Reading side-chain swaps in a nanobody against a macrolide ABC transporter ATP-binding protein

The target is a macrolide ABC transporter ATP-binding protein from Brachybacterium: MTAASTRRERASTTSGSAPVIDLHGVRVSYGHDPALRGIDLQIAAGEQVAVMGPSGCGKSTLLHVLAGVLDADEGTRQVLGEELGALREKDRAQLRLARMGMIFQFGDLIGELTLAENLSLPLQLLGGRPARIRAEVEAMLERLGLGEVAGRRAAQVSGGQAQRAAVGRALIHQPALLLADEPTGALDTVAADTVMDALMETVTEQGTTLVVVTHDNRVAAHLDRLVSMRDGELVS

The starting nanobody, numbered sequentially like the target, is: QVQLQESGGGLVQAGGSLRLSCAASGSISSPTNTTWYRQAPGKQREWVATMLFIGTAVYASSVEGRFTLSRDNAKNTVYLQMNSLKPEDTAVYYCNLHSRRGQYWGQGTQVTVSS

Predicted complex (target, then binder):
């Protein structure tokens, strides 16, 4: 008999659990152009949610608001038990570093650093010990199939390799929340499947709450819950 | 259209300080990483430091401990505080803003450190 499955049953949403994400009436405009037009959204711990919609509908703006990198003009944003609007930027930056992983398709890696150096960054910035960091980074690179390219600069690897490294960098510190913006949008189908498999396996193993924004039904099919977005609003 | 304007360069004696600014204007609809590069005459452009959109700064070893990045989101401006300047820091400093829509470059600002 093979080893018993270690996959935990995913908890359903209950009224007694505090959500990891709790948005009420969130609005954002870029100058005169509204991007979010009153978002109400609750996501429980361990949920894996896809936000679907066409380009320009506000999906990326929603992720930026959840990450606290973009202020909301109105509404409240409870993320990981914190009201983001009440935090100073220094405290929001620390929350992102310590409690969140982010995959945004651009600038996820510093091109002048090796893949190993890129994956080390979150643990180094959190004050990890060098020998432990090396061991954890090595293990993650092996899991991602990147061991032989660990010493390559991020600018010099394939797009699929870079994206798998971005998954590793986003998850190496075992965040409570992962925010991913079109995590496979620049990849061919085979590379995209490989990246999504690695992402979902790691997220499920760690019990990470996941929010993916995408327009791709194949990506969305990996997630537990689908939320549609149009013109800055969530639609049922 | 994003436009970048570097400022704050100039002539300073060794051991002195300068603060460079990279101000972004135009429609900035997504998070950005801001990177400073420098280029001395006849040399290749060198990475100096990156302010990640998450608010975290990473530095090249040649400047770590002497240079500090900071960001003012209200002004869409990233600052590079350069302390304990050395003649080797003499270069044109370029700001690069990297977003989903691509990369944007400023025109550069000259920093000259006299001995």
């Amino acid at each position: 008999m093979t080893a018993a499955s270690t996959r935990r049953e995913r908890a359903s949403t209950t009224s007694g659990s505090a959500p990891v994400i709790d948005l009420h009436g969130v609005r954002v405009s870029y100058g005169h152009d509204p991007a979010l037009r009153g978002i109400d959204l609750q996501i429980a711990a361990g949920e894996q949610v896809a936000v679907m919609g066409p380009s320009g509908c506000g999906k990326s703006t929603l992720l930026h608001v959840l990450a606290g990198v973009l202020d909301a003009d109105e509404g409240t944003r409870q993320v990981l038990g914190e009201e983001l609007g009440a935090l100073r930027e220094k405290d929001r930056a620390q929350l992102r570093l310590a409690r969140m992983g982010m995959i945004f398709q651009f600038g996820d890696l510093i091109g002048e650093l090796t893949l190993a150096e890129n994956l080390s960054l979150p643990l180094q910035l959190l004050g990890g010990r060098p020998a432990r960091i090396r061991a954890e980074v090595e293990a993650m690179l092996e899991r991602l199939g990147l061991g032989e390219v660990a010493g390559r600069r991020a600018a010099q690897v394939s797009g699929g390799q870079a994206q798998r490294a971005a998954v590793g960098r986003a998850l190496i510190h075992q965040p409570a929340l992962l925010l991913a913006d079109e995590p496979t949008g620049a990849l061919d189908t085979v590379a995209a499947d490989t990246v999504m498999d690695a992402l979902m396996e790691t997220v499920t193993e760690q019990g990470t709450t996941l929010v993916v924004v995408t327009h791709d039904n194949r990506v969305a099919a990996h997630l537990d819950r689908l939320v549609s977005m149009r013109d800055g609003e969530l639609v049922s | 259209q994003v436009q970048l304007q570097e400022s704050g360069g100039g002539l300073v004696q060794a051991g002195g300080s300068l603060r460079l600014s990279c101000a972004a204007s135009g429609s900035i609809s997504s998070p950005t990483n801001t990177t400073w590069y420098r280029q001395a005459p006849g040399k290749q452009r060198e990475w100096v430091a990156t302010m990640l959109f998450i608010g975290t700064a990473v530095y090249a070893s040649s400047v770590e401990g002497r240079f500090t990045l900071s960001r003012d989101n209200a002004k869409n401006t990233v600052y590079l505080q350069m302390n304990s300047l050395k003649p080797e820091d003499t270069a044109v400093y370029y700001c690069n803003l990297h977003s989903r829509r691509g990369q944007y470059w400023g025109q550069g600002t000259q920093v000259t450190v006299s001995s």

All structures and effects on binding here are computed, and none has been tested by experiment.

Might swapping F to W at position 53, in the binder's CDR2, be expected to weaken binding?

Prediction: No, binding should be similar. Phenylalanine lies against target V69 and F104, and tryptophan also reaches H64 and M102. This largely hydrophobic patch seems to accept either ring. The starting design remains the running best.

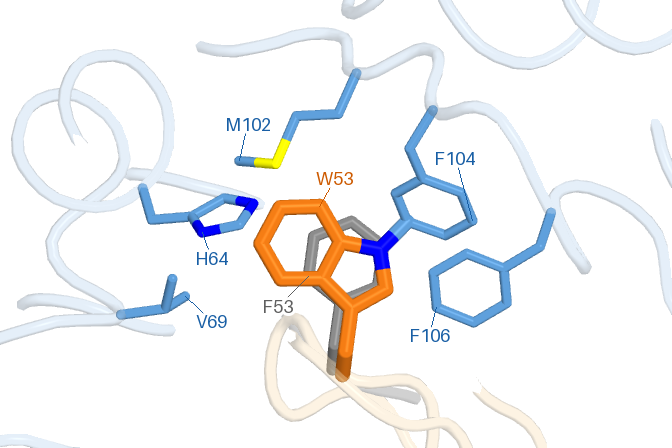
F to W at 53 near target H64, V69, M102 and F104, with the old side chain gray, the new one orange and target residues blue. Each close-up shows one of several predicted models, with close polar atoms joined by dashes; a bond that most other predictions lack is treated as absent in the text.

Is predicted binding enhanced by V to M at position 58, in CDR2?

Prediction: No, it is greatly diminished. Valine sits against target I110 and L121, whereas the methionine variant finds no reliable placement. Both are hydrophobic, so the longer chain may simply lack room.

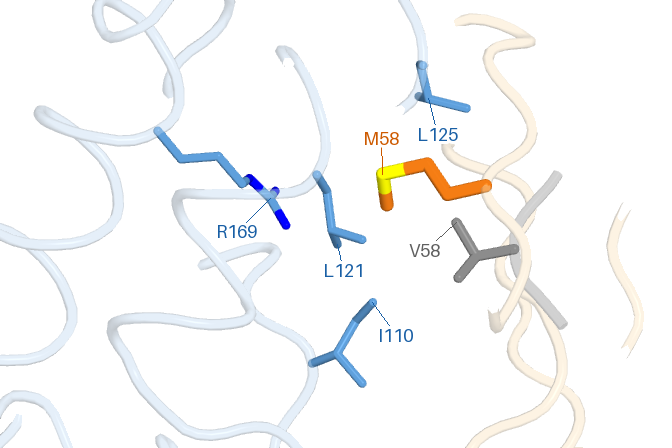
V to M at 58, with target I110 and L121.

Does S to D at position 30, in CDR1, hurt modeled binding?

Prediction: No, it is essentially unchanged. Neither residue holds a lasting contact with the target, so the new charge probably has little to act on.

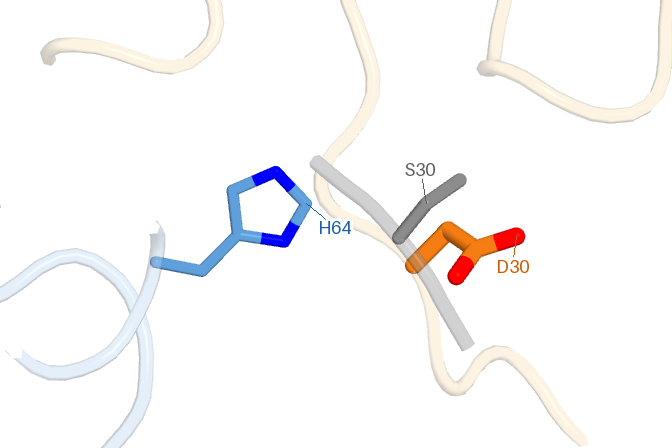
S to D at 30, with target H64.

Is a variant with P to E at position 31 (CDR1) and R to W at 100 (CDR3) predicted to bind more strongly?

Prediction: No, it appears to bind far more weakly. Proline rests on target H64 and F106, and arginine forms a salt bridge with target D181. The variant has no dependable pose. Putting a charge beside aromatic rings or removing the bridge could be responsible, but this step cannot separate them.

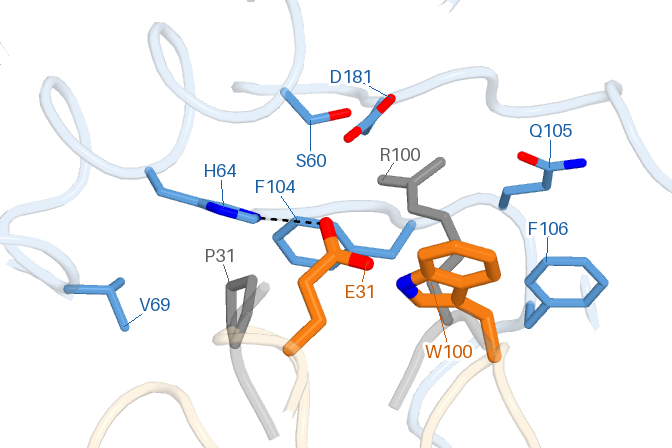
P to E at 31 and R to W at 100, with target H64, F106 and D181.

Might H to P at position 98, in CDR3, be expected to weaken binding?

Prediction: No, it should bind better. Histidine only grazes target F106 and G107, and proline makes no steady contact. The gains lie elsewhere: binder T50, F53 and I54 now meet target I110, H64 and L97, respectively. Proline restricts the backbone, perhaps shaping CDR3 so that CDR2 seats more closely. This variant becomes the running best.

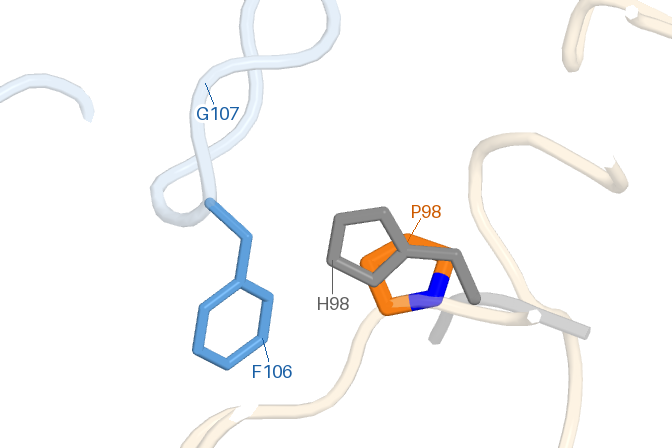
H to P at 98, with target F106 and G107.

Is predicted binding enhanced by G to V at position 55 (CDR2) together with S to N at 99 (CDR3)?

Prediction: No, it is sharply diminished. Glycine skims target A93 and R96. Valine reaches target L97, but the pose moves and binder I54 loses its own contact there. Either residue at 99 just brushes target F106. Crowding at 55 is plausible, though the swaps are not separated here.

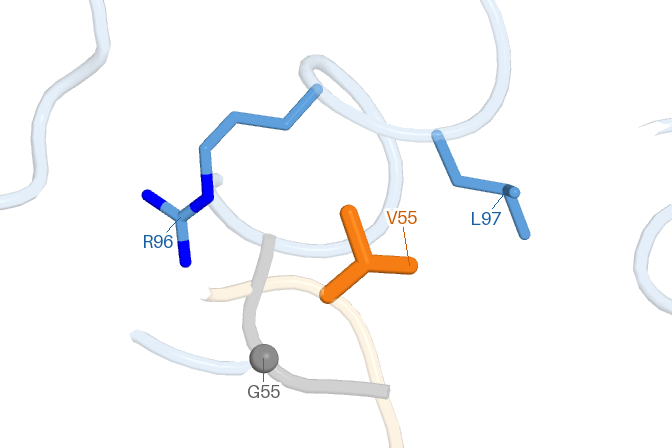
G to V at 55, with target R96 and L97.

Does pairing S to L at position 29 (CDR1) with T to L at 50 (CDR2) hurt modeled binding?

Prediction: Yes, badly. Serine touches target Y30 and threonine touches target I110, but with two leucines no convincing pose emerges. The extra bulk might be too much at either site.

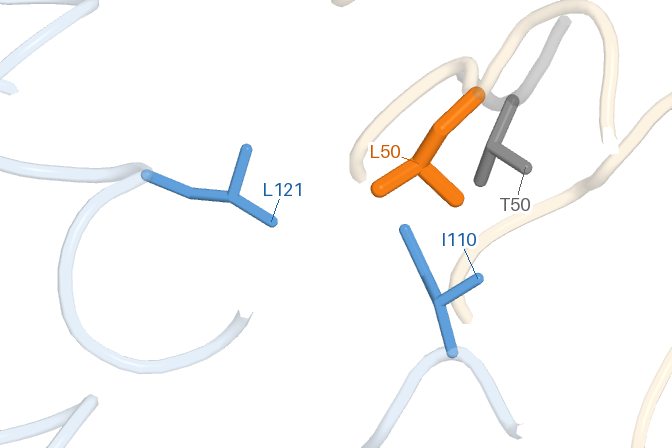
T to L at 50, with target I110 and L121.

Is the variant with R to G at position 100 predicted to bind more strongly?

Prediction: No, it appears comparable. In the running best, arginine lies against target F106 rather than bridging to D181, and glycine keeps only a faint touch on that ring. The long, charged side chain seems dispensable in this setting, and the running best stands.

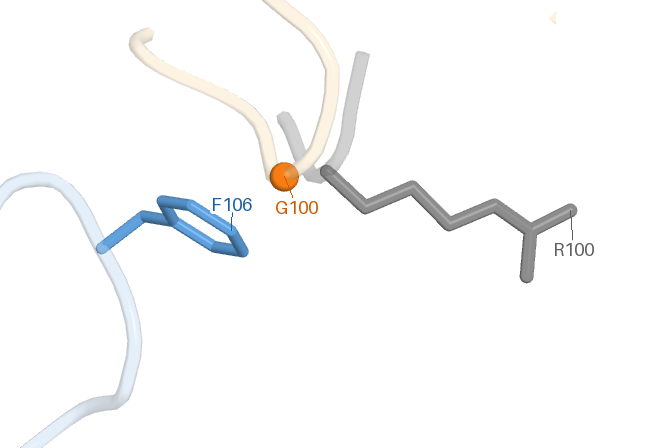
R to G at 100, with target F106.

Might L to Q at position 52 and F to P at 53, both in CDR2, be expected to weaken binding?

Prediction: Yes, much poorer binding is expected. Leucine packs against target I110, while glutamine merely grazes target R169. Phenylalanine spans target H64, A67, V69, M102 and F104, of which proline keeps only F104. Binder I54 also leaves target L97. Lost hydrophobic packing is the likely cause, shared in unknown proportion between the swaps.

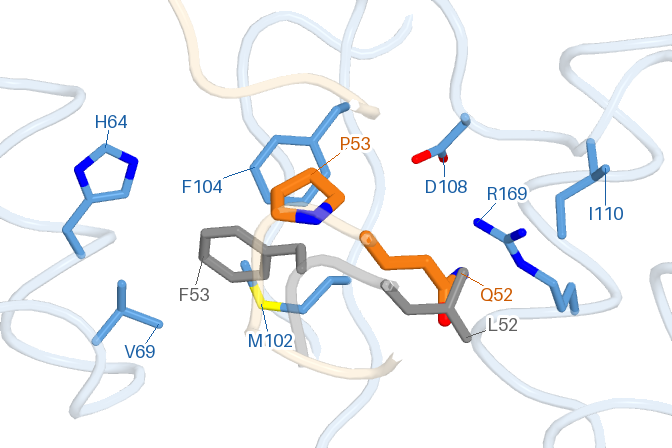
L to Q at 52 and F to P at 53, with target V69, M102, F104, I110 and R169.

Is predicted binding enhanced by N to K at position 33 (CDR1) with S to L at 99?

Prediction: No, it is essentially unaltered. Asparagine hydrogen-bonds to the backbone of target D108. Lysine lies along D108 and bonds to the backbone of target L109 instead, seemingly an even trade. Leucine at 99, like serine, hardly reaches target F106. Neither swap is kept.

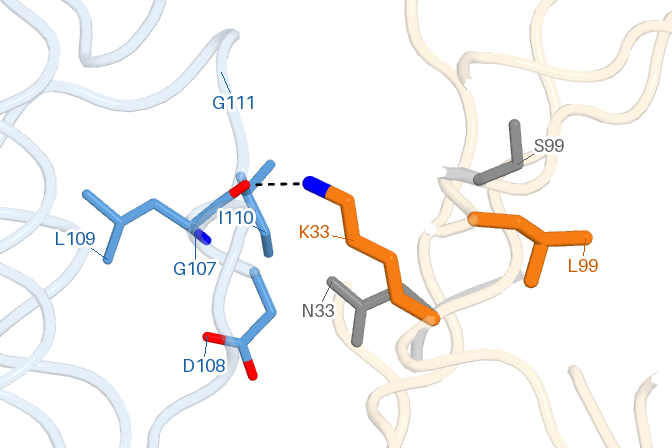
N to K at 33 and S to L at 99, with target D108 and L109.

Does combining T to D at position 32 (CDR1) with A to T at 57 (CDR2) hurt modeled binding?

Prediction: Yes, severely. Threonine 32 rests on target F104 and alanine 57 brushes target L125. Neither replacement holds a contact, and binder I54 loses target L97. Aspartate is a poor partner for a phenyl ring, although the swap at 57 may also contribute.

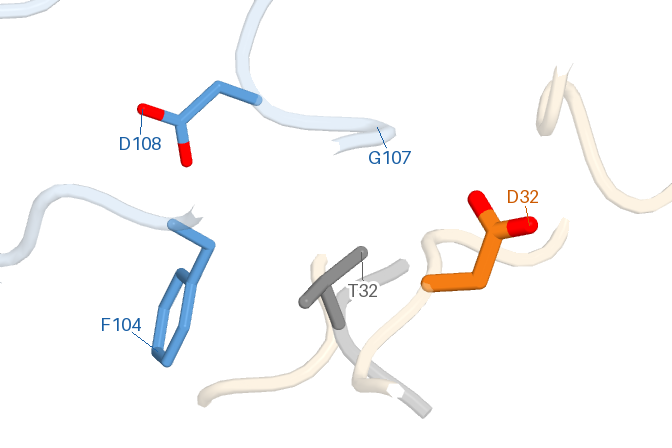
T to D at 32, with target F104, G107 and D108.

Is the variant with V to L at position 58 predicted to bind more strongly?

Prediction: No, it appears far weaker. As with methionine, valine's fit against target I110 and L121 gives way to an uncertain pose. Two larger hydrophobic residues faring alike suggests that size and shape matter here.

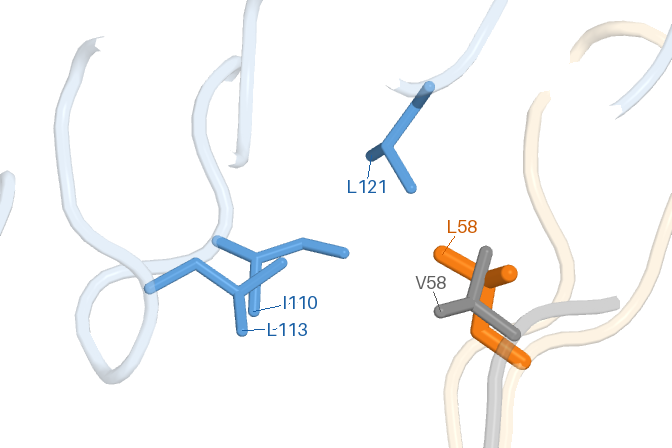
V to L at 58, with target I110, L113 and L121.

Might I to E at position 54, in CDR2, be expected to weaken binding?

Prediction: No, binding should be similar. Both residues touch target R96 and hydrogen-bond to it through their own backbone. Glutamate gives up target L97 but forms a salt bridge with target R169, while binder T56 loses target L125. Gains and losses may cancel, and the running best stays.

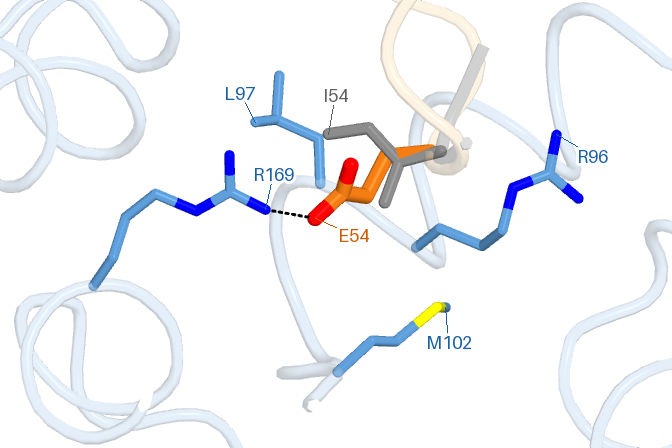
I to E at 54, with target R96, L97 and R169.

Is predicted binding enhanced by G to N at position 55?

Prediction: No, it is greatly diminished, even though asparagine gains a hydrogen bond to target E89 and binder R71 moves away from the like-charged target R96. Those contacts do not explain the loss. Together with the valine result, this lone swap suggests that the loop needs glycine's small size or backbone freedom.

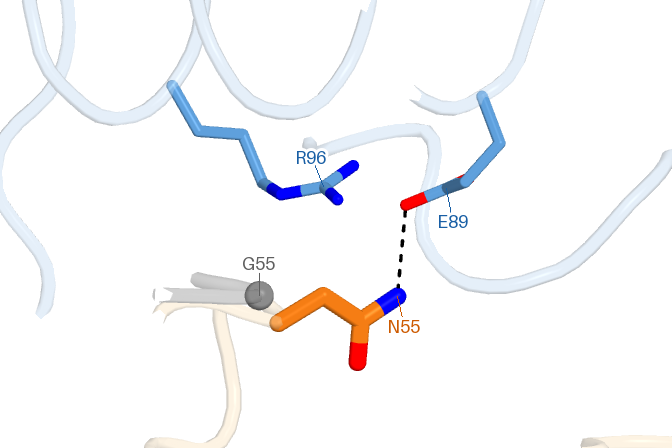
G to N at 55, with target E89 and R96.

Does S to Y at position 30 with F to W at 53 hurt modeled binding?

Prediction: No, it is essentially unchanged. Tyrosine packs against target H64, which serine only grazes. Tryptophan keeps target M102 and F104 but trades H64, A67 and V69 for R96 and G101. Again a large aromatic seems acceptable at 53, and the running best is retained.

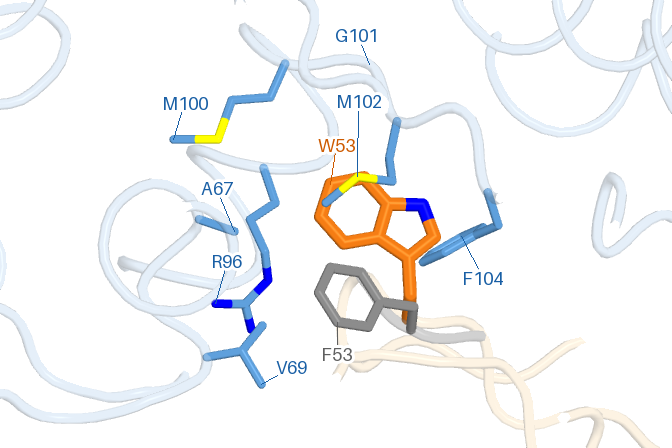
F to W at 53, with target V69, R96, G101, M102 and F104.

Is a variant with S to N at position 29 and I to A at 54 predicted to bind more strongly?

Prediction: Yes, it appears to, and it becomes the running best. Asparagine drops serine's contact with target Y30. Alanine loses target L97 but keeps the packing and backbone hydrogen bond with target R96. Elsewhere, binder R100 gains a hydrogen bond to target Q105, and binder T56 leaves target L125. The contacts do not clearly explain the gain, and neither swap can take the credit alone.

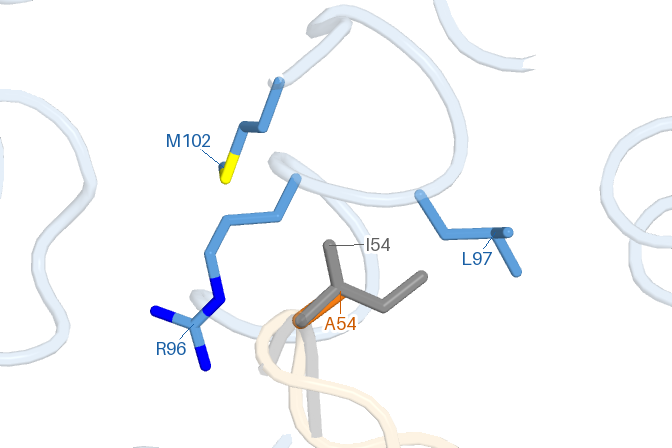
I to A at 54, with target R96, L97 and M102.

Might G to R at position 55 with S to N at 99 be expected to weaken binding?

Prediction: Yes, far poorer binding is expected. Unlike glycine, arginine forms a salt bridge with target E89 and a hydrogen bond to the backbone of target V69, but it brings positive charge near target R96. Binder F53 shifts from target H64 and V69 to R96, and binder V58 from target I110 to L125. Position 99 still just skims target F106. The pair is not separated, but a side chain at 55 again seems disruptive.

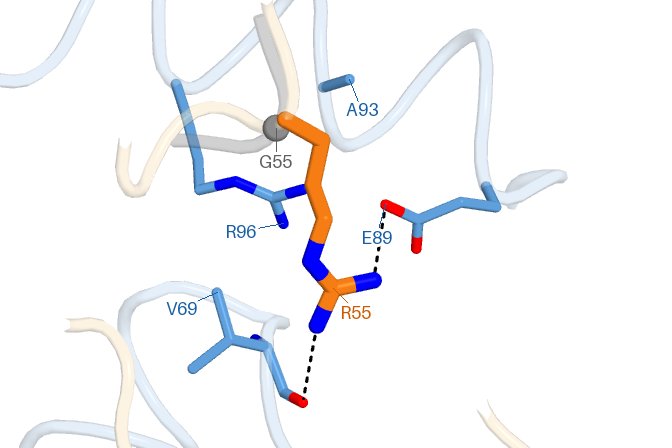
G to R at 55, with target V69, E89, A93 and R96.

The best design overall carries H to P at 98, S to N at 29 and I to A at 54. It has a confidently modeled interface and is predicted to bind far better than the start: QVQLQESGGGLVQAGGSLRLSCAASGSINSPTNTTWYRQAPGKQREWVATMLFAGTAVYASSVEGRFTLSRDNAKNTVYLQMNSLKPEDTAVYYCNLPSRRGQYWGQGTQVTVSS

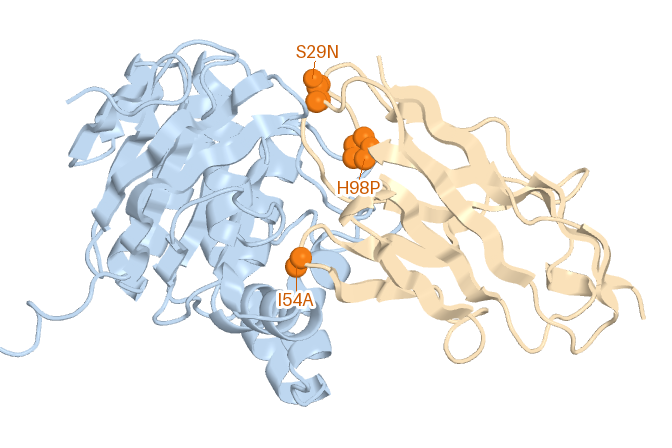
The final complex, with the target pale blue, the binder pale orange and the side chains that differ from the start as orange spheres.

What does this target want from a binder? The predictions favor a large aromatic at binder position 53, covering target V69, M102 and F104, and a compact valine at 58 against target I110 and L121. In the model, binder W47 and T50 also pack on target I110, Y37 hydrogen-bonds to target E112, and P31 and T32 rest on target H64 and F104, respectively. Position 33 takes asparagine or lysine to bond with the target's backbone, while 54 bonds to target R96 through its own backbone and tolerates quite different side chains.

The predictions also favor glycine at 55 and proline at 98, probably for loop shape. They argue against enlarging 58 or adding a side chain at 55, even one that makes new polar contacts. More tentatively, since these swaps came in pairs, they discourage acidic residues at 31 and 32, leucine at 50, and giving up the hydrophobic packing of 52 and 53.